# Changing a nanobody against translation initiation factor IF-3

Target, translation initiation factor IF-3 from the Parcubacteria group: MNPKTKINHQIRAKELRVLTDTGENYGVLSLSEALAKAQELGLDLIEISPNAEPPVAKIMDYGKFQYQQSKKLKEAKSRAHVTETKSLQVKIGTSEHDLELKAKNASKWLKEGHRVKINLFLVGRSKYAEMDFKKERLGRVLTLISEEYKIAGEPVKSPKGLTIILERAAKK

Starting nanobody, numbered sequentially along its chain: DVQLVESGGGLVQPGGSLRLSCAASESFFRGRVMAWYRQGPGEQRELVAVILPSGFTLYADSVKGRFTISRDNAKNMVYLLMSNLRPEDTAVYYCNRNVNSPWGQGTQVTVSS

Predicted structure:
């Protein structure tokens, strides 16, 4: 999305082809006529095609326009490589070897610029002892991760345990 | 350039208490998960306790209920209060943010009658 999208009095074109969000076409209007029409409707005049002859503007709520463009941009980025949140699971019974493997994967994902969500799950027969075990297994994997990171989300209770979110730390 | 210094170790009798301190540079400490580790004679270094920037704490089973980790974010300090010490707690204790960061000299704790 172009962050320099011009609206209302920011528009410099003398004439605009004016459309509504619902597809009504008001034809070619002067800038003053287009602004007056948008004001009449309690909406914004948004220059959506500045390179057209004449430029095209749409009358709609600017907040709605921004939301739609943000959503459209997210969809376009999903076709390309983008930052994701990768998940990994840690259970009380996870062996040291498996913890090392999971930490290695977390390190790789952080290096690639992804966020890492660590879910600590309870599998056990004692609810009180398992809270302390949850913390120990989580602490272990946090110290095994070789890539530098910072905490993006503090530990929170989840339906089956405890969740923490990591992100890549800025390198100096 | 010194990133951290451990202190507060010593000789103590079984059942005794000791408080370890870790002074870190701001750049090493700020916003990081911090931990205490220990290494006994002929053993591998092992995790003892972890503390998040928020103060959230995590403990190894062997020290749960006896040790308390804490931090002072304003002073870039981490502490380990050790109570009810046992001969098995004899080790060099290290403070660090993760296993791949530079290690300090450590501080020796000896529990013996």
């Amino acid at each position: 999305m172009n962050p320099k999208t011009k609206i209302n009095h920011q528009i410099r074109a003398k004439e605009l082809r004016v459309l509504t969000d619902t597809g009504e076409n008001y034809g070619v209007l002067s800038l003053s006529e287009a602004l007056a029409k948008a004001q009449e409707l309690g909406l914004d005049l948004i220059e959506i095609s500045p390179n057209a002859e004449p430029p095209v503007a749409k009358i709609m709520d600017y907040g709605k326009f921004q939301y739609q463009q943000s959503k459209k941009l997210k969809e376009a980025k999903s076709r390309a490589h983008v930052t994701e949140t990768k998940s990994l699971q840690v259970k009380i019974g996870t062996s040291e070897h498996d913890l090392e493997l999971k930490a290695k994967n977390a390190s790789k994902w952080l290096k690639e610029g992804h966020r890492v969500k660590i879910n600590l799950f309870l599998v056990g027969r004692s609810k009180y002892a398992e809270m302390d075990f949850k913390k120990e297994r989580l602490g272990r994997v946090l110290t095994l991760i070789s890539e530098e990171y910072k905490i993006a989300g503090e530990p929170v209770k989840s339906p089956k345990g405890l969740t923490i979110i990591l992100e890549r730390a800025a390198k100096k | 350039d010194v990133q951290l210094v451990e202190s507060g170790g010593g000789l103590v009798q079984p059942g005794g208490s000791l408080r370890l301190s870790c002074a870190a540079s701001e750049s090493f400490f700020r916003g990081r998960v911090m931990a205490w580790y220990r290494q006994g004679p002929g053993e591998q270094r092992e995790l003892v306790a972890v503390i998040l920037p928020s103060g959230f704490t995590l403990y190894a089973d062997s020290v749960k209920g006896r040790f308390t980790i804490s931090r002072d974010n304003a002073k870039n300090m981490v502490y380990l209060l050790m109570s009810n010490l046992r001969p098995e707690d004899t080790a060099v204790y290290y403070c660090n943010r993760n296993v791949n960061s530079p290690w300090g000299q450590g501080t020796q704790v000896t529990v013996s009658s």

All structures and outcomes here are computed predictions, untested by experiment.

## 1. What do L52F, L58D and R97P do to the binder's CDR2 and CDR3?

Result: The variant is predicted to bind worse, so the starting design remains the parent sequence. Binder L58 rests against target L138, L52 grazes target L142, and R97 has no stable partner. The variant cannot be placed reliably. A charged aspartate may suit L138 poorly, but no change is tested alone.

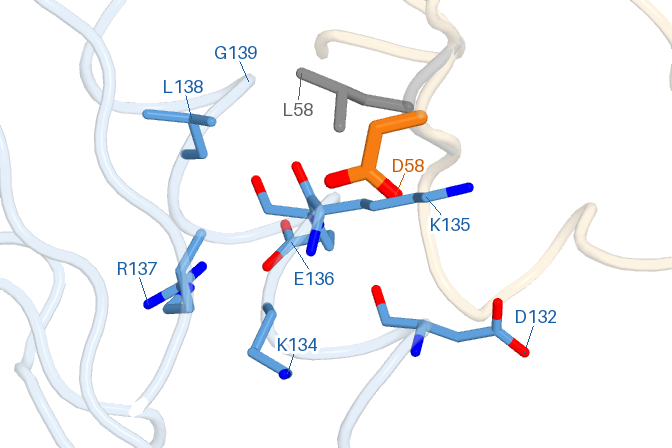
L58D, overlaid on the parent's pose near target K135, L138 and G139, with the old side chain gray, the new one orange and target residues blue. Throughout, dashed lines are the polar contacts of just the one model drawn; the discussion ignores those that don't recur across predictions.

## 2. How does N100S in CDR3 fare?

Result: It is predicted to be neutral and is not kept. Serine meets target S146, where asparagine has no lasting contact. Meanwhile, binder R30 approaches target K172, and repulsion between these positive charges may offset any gain.

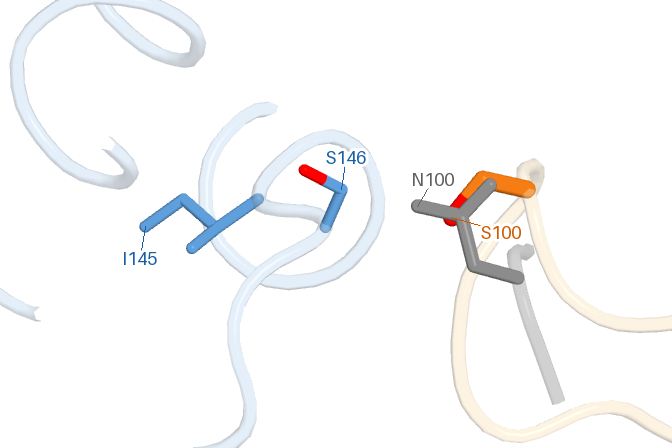
N100S beside target I145 and S146.

## 3. What happens with S54R, F56Y and L58Y in CDR2?

Result: This variant comes out ahead in the prediction and becomes the parent sequence. Binder R54 reaches target E154, which serine does not, and Y56 adds E154 to its contact with target P155. Binder Y58 extends beyond target L138 to K135 and G139, suggesting that a broad ring suits this helix.

The pose also shifts, bringing binder P53 against target I151 and letting binder N98 hydrogen-bond to the backbone of target I145. The credit belongs to the set.

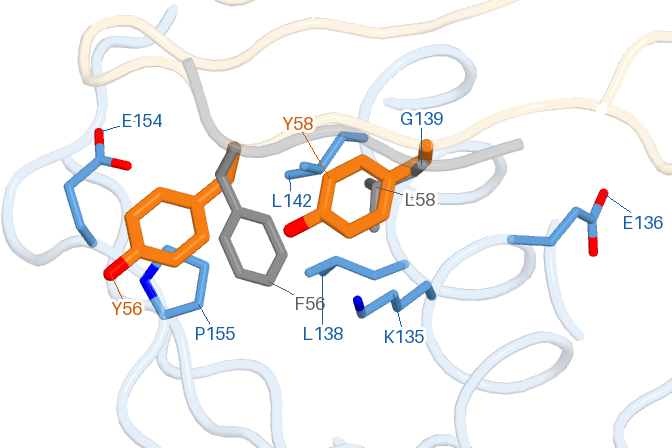
L58Y and F56Y with target K135, L138, G139, E154 and P155.

## 4. What is the effect of V50T in CDR2?

Result: Predicted binding is weaker, and valine stays. Binder V50 lies against G139 and T143 on the target helix, while the variant's pose is uncertain. Threonine is similar in size but replaces a methyl with a hydroxyl, so this spot probably prefers a nonpolar surface.

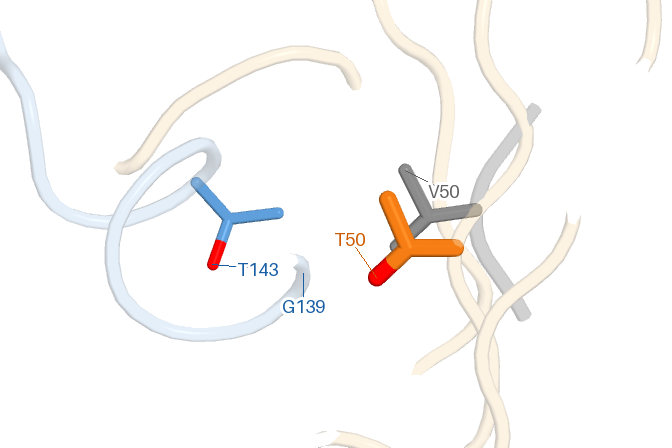
V50T facing target G139 and T143.

## 5. How do R97Y and S101E in CDR3 affect the design?

Result: The pair is predicted to be harmful and is dropped. In the parent sequence, target E148 forms a salt bridge with binder R97 and a hydrogen bond with binder S101. No dependable pose emerges afterward, though the new glutamate could plausibly repel E148.

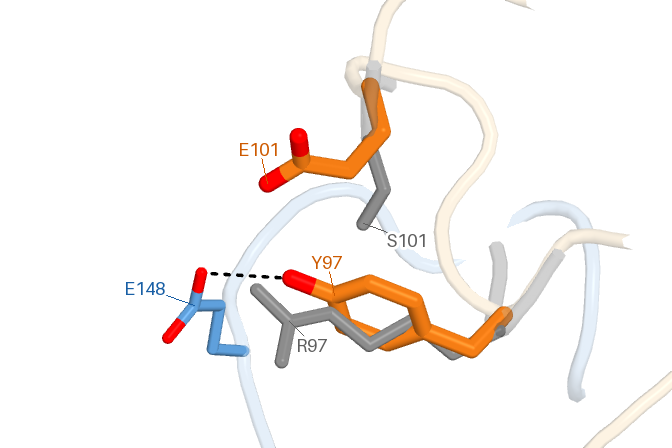
R97Y and S101E near target E148.

## 6. What does N98G do in CDR3?

Result: The variant comes out behind in the prediction and is set aside. Its contacts are uncertain, but glycine lacks the amide that binder N98 uses to hydrogen-bond to the backbone of target I145. It may also loosen the loop.

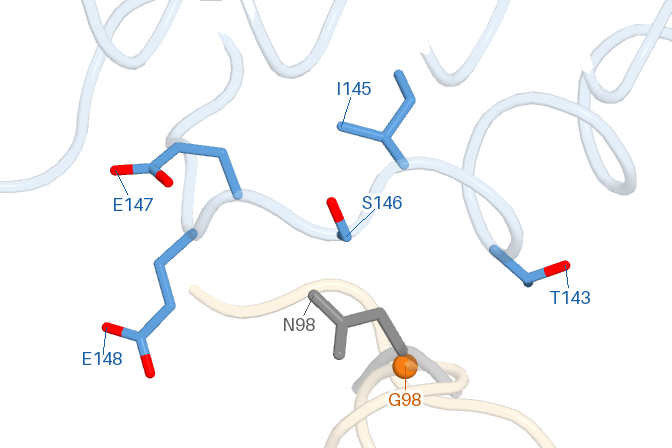
N98G with target T143, I145, S146 and E148.

## 7. What about V50K in CDR2 with N100R and S101Y in CDR3?

Result: Predicted binding is far weaker, so the parent sequence stands. Binder V50 contacts target G139 and T143, N100 touches target S146, and S101 hydrogen-bonds to target E148. The variant has no reliable placement. A long, charged lysine may fit badly against the helix, although the other changes could contribute.

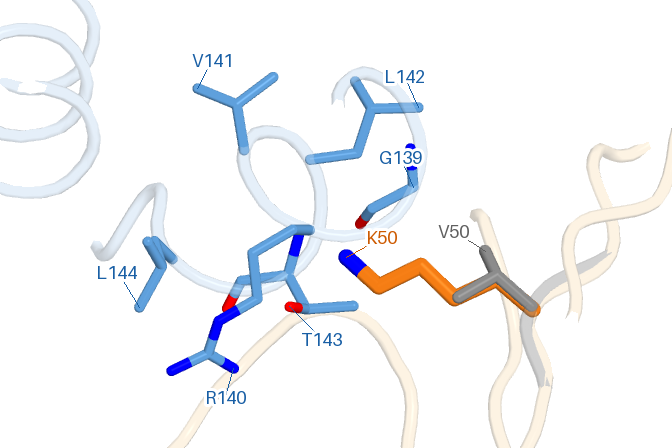
V50K, overlaid on the parent's pose near target G139, R140 and T143.

## 8. How do G31Y in CDR1 and Y58R in CDR2 fare?

Result: They are predicted to be strongly deleterious, and neither is kept. Binder G31 brushes target K150 and I151, while Y58 covers target K135, L138 and G139. The new pose is unresolved. Tyrosine might crowd the target strand, and arginine would replace a ring with a positive charge near K135.

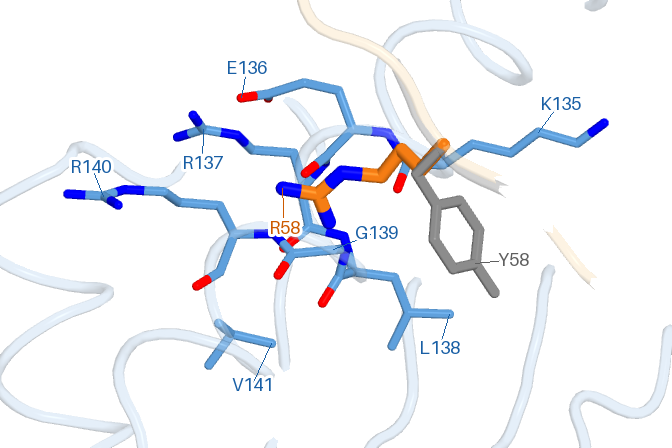
Y58R, overlaid on the parent's pose near target K135, L138 and G139.

## 9. What follows from V33I in CDR1 with N98K and N100S in CDR3?

Result: The variant is predicted to bind better and becomes the parent sequence. Binder I33 retains valine's contacts with target Y149 and I151 and adds L142 and T143, apparently filling a largely nonpolar patch. Binder K98 exchanges the hydrogen bond to target I145 for contacts with target T143 and S146 and a salt bridge to E148.

Binder S100 touches target S146, as N100 does in the preceding parent. Since N100S was neutral earlier, the other two changes are likelier contributors.

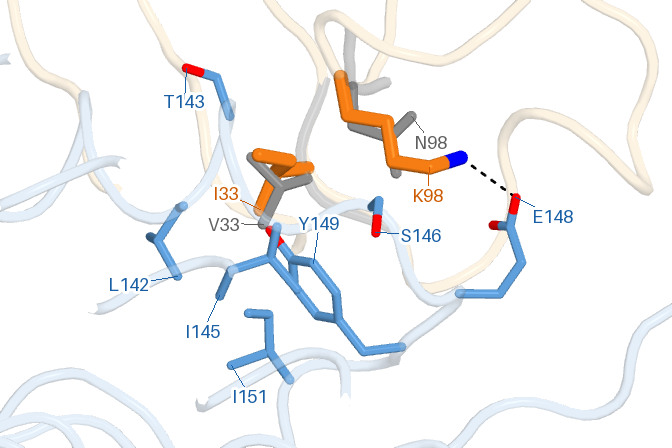
N98K and V33I with target L142, T143, S146, E148, Y149 and I151.

## 10. What do R54Y in CDR2 and K98L in CDR3 do?

Result: This variant falls far behind in the prediction and is discarded. Binder R54 and K98 form salt bridges with target E154 and E148, respectively. The new contacts cannot be assigned, but neither replacement is charged, so losing these pairings is a plausible cause.

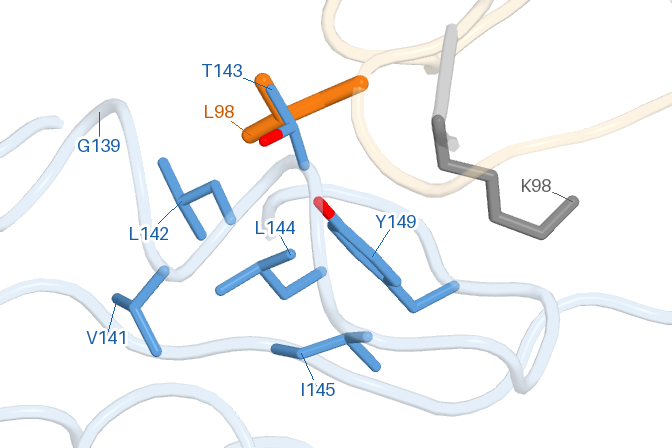
K98L, overlaid on the parent's pose near target T143, I145 and Y149.

## 11. What happens with V50L in CDR2 and V99L in CDR3?

Result: The pair is predicted to be very harmful, and both valines stay. Binder V50 sits against target G139, while V99 touches target T143 and shares a backbone hydrogen bond with it. The variant finds no clear pose. Leucine may be too bulky at one or both sites.

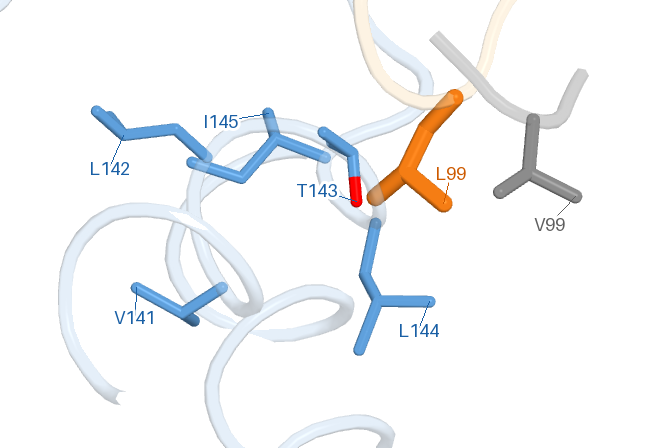
V99L, overlaid on the parent's pose near target T143 and L144.

## 12. How does R32K in CDR1 combine with R54T and Y56A in CDR2?

Result: Predicted binding is about the same, and the parent sequence is retained. Binder R32 has a salt bridge to target E148 and a hydrogen bond to the backbone of target Y149, whereas lysine only skims both. Binder T54 and A56 give up the contacts around target E154 and P155.

New contacts may compensate: binder L52 meets target I151, and binder K98 hydrogen-bonds to the backbone of target S146.

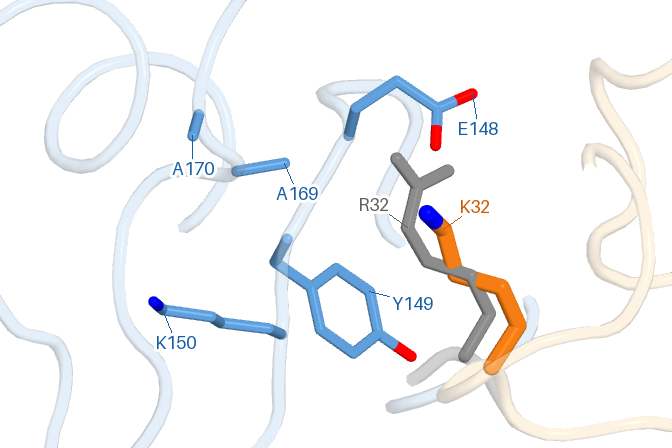
R32K beside target E148, Y149 and K150.

## 13. What does R97P in CDR3 do on its own?

Result: It is predicted to be beneficial and joins the parent sequence. Proline gives up arginine's salt bridge to target E148 and only grazes target T143. Binder G31 gains a backbone hydrogen bond with target I151, while binder R32 loses its bond to target Y149.

These contacts do not clearly explain the gain, though proline may stiffen the loop favorably. Its presence in variant 1 shows that a losing combination can contain a change that helps in another setting.

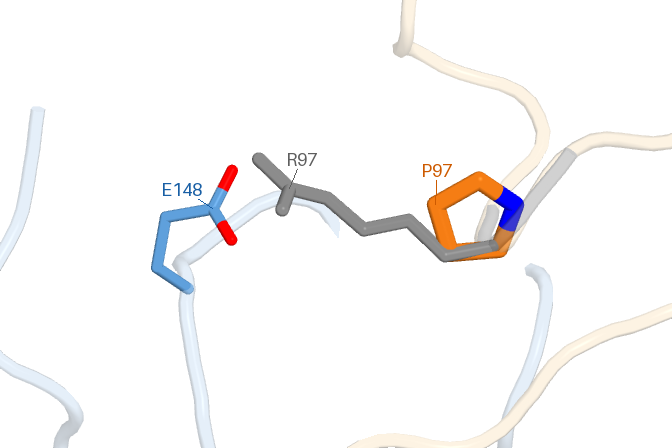
R97P near target E148.

## 14. What about R30E and I33S in CDR1 with L52G in CDR2?

Result: The variant is predicted to bind much worse and is dropped. Binder R30 lightly touches target K150, I33 nestles against target L142, T143 and I151, and L52 meets target P155 and I164. No trustworthy pose remains. Shrinking two nonpolar side chains probably removes useful packing.

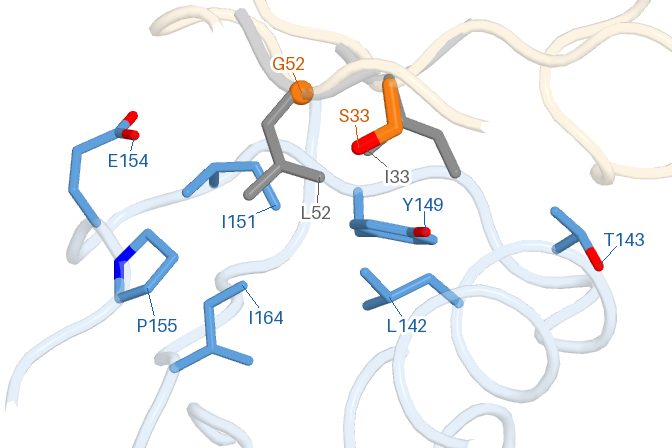
I33S and L52G, overlaid on the parent's pose near target L142, I151, P155 and I164.

## 15. How do R54I and T57M in CDR2 fare with K98T in CDR3?

Result: Predicted binding is much weaker, and none is kept. Binder I54 retains target E154 and adds P155, while position 57 has no stable contact before or after. Binder T98 keeps target T143 and gains Y149, but loses S146 and the E148 salt bridge.

Binder L52, Y56 and Y58 also lose contact with target P155, E154 and L138, respectively. Both the missing charge pair and looser CDR2 packing may matter.

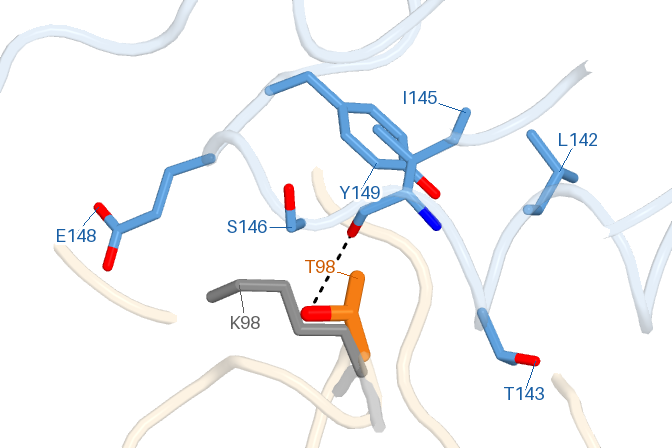
K98T with target T143, S146, E148 and Y149.

## 16. What is the effect of L52T and Y58F in CDR2?

Result: The pair is predicted to be very helpful and is kept. Binder T52 stays against target P155, trading leucine's contact with target I164 for a hydrogen bond to E154. Binder F58 retains target K135, L138 and G139 and adds L142, so a ring without a hydroxyl may suit these leucines.

Nearby, the backbone of binder R54 hydrogen-bonds to target E154, and binder Y56 leaves E154 for target K135 and L162. The effects of the two changes cannot be separated.

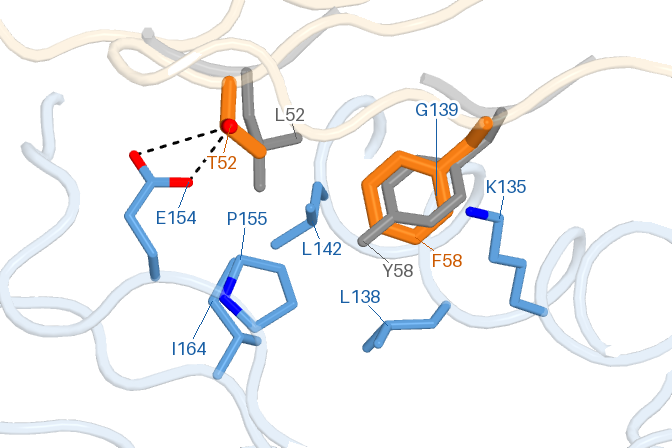
Y58F and L52T with target K135, L138, L142, E154 and P155.

## Which design ranks highest?

Variant 16 does, and it is predicted to bind far better than the start. It carries V33I, L52T, S54R, F56Y, L58F, R97P, N98K and N100S.

Final sequence: DVQLVESGGGLVQPGGSLRLSCAASESFFRGRIMAWYRQGPGEQRELVAVITPRGYTFYADSVKGRFTISRDNAKNMVYLLMSNLRPEDTAVYYCNPKVSSPWGQGTQVTVSS

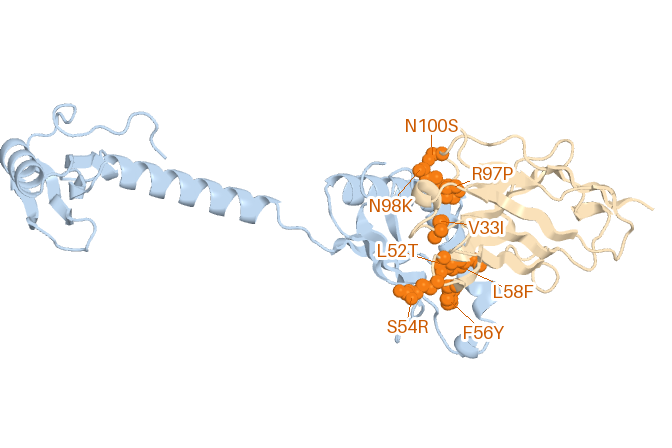
The final complex, with the target pale blue, the binder pale orange and side chains that differ from the start as orange spheres.

## What does this target want from a binder?

The predictions favor nonpolar packing along the target helix from K135 to T143. On the binder, that means isoleucine at 33, a compact valine at 50 and an aromatic ring at 58, with V99 adding packing and a backbone hydrogen bond.

Around this core, they favor partners for the target's glutamates: a positive lysine at binder 98 for E148, and a hydrogen-bonding threonine at binder 52 for E154. Proline is favored at 97, while the side chains at 32, 54 and 56 appear more replaceable.

The predictions argue against threonine at binder 50 and glycine at 98. Less certainly, because these changes come in combinations, they discourage charge at 58, extra bulk at 31, 50 or 99, stripping back 33 and 52, an acid near target E148, and replacing K98 with an uncharged residue.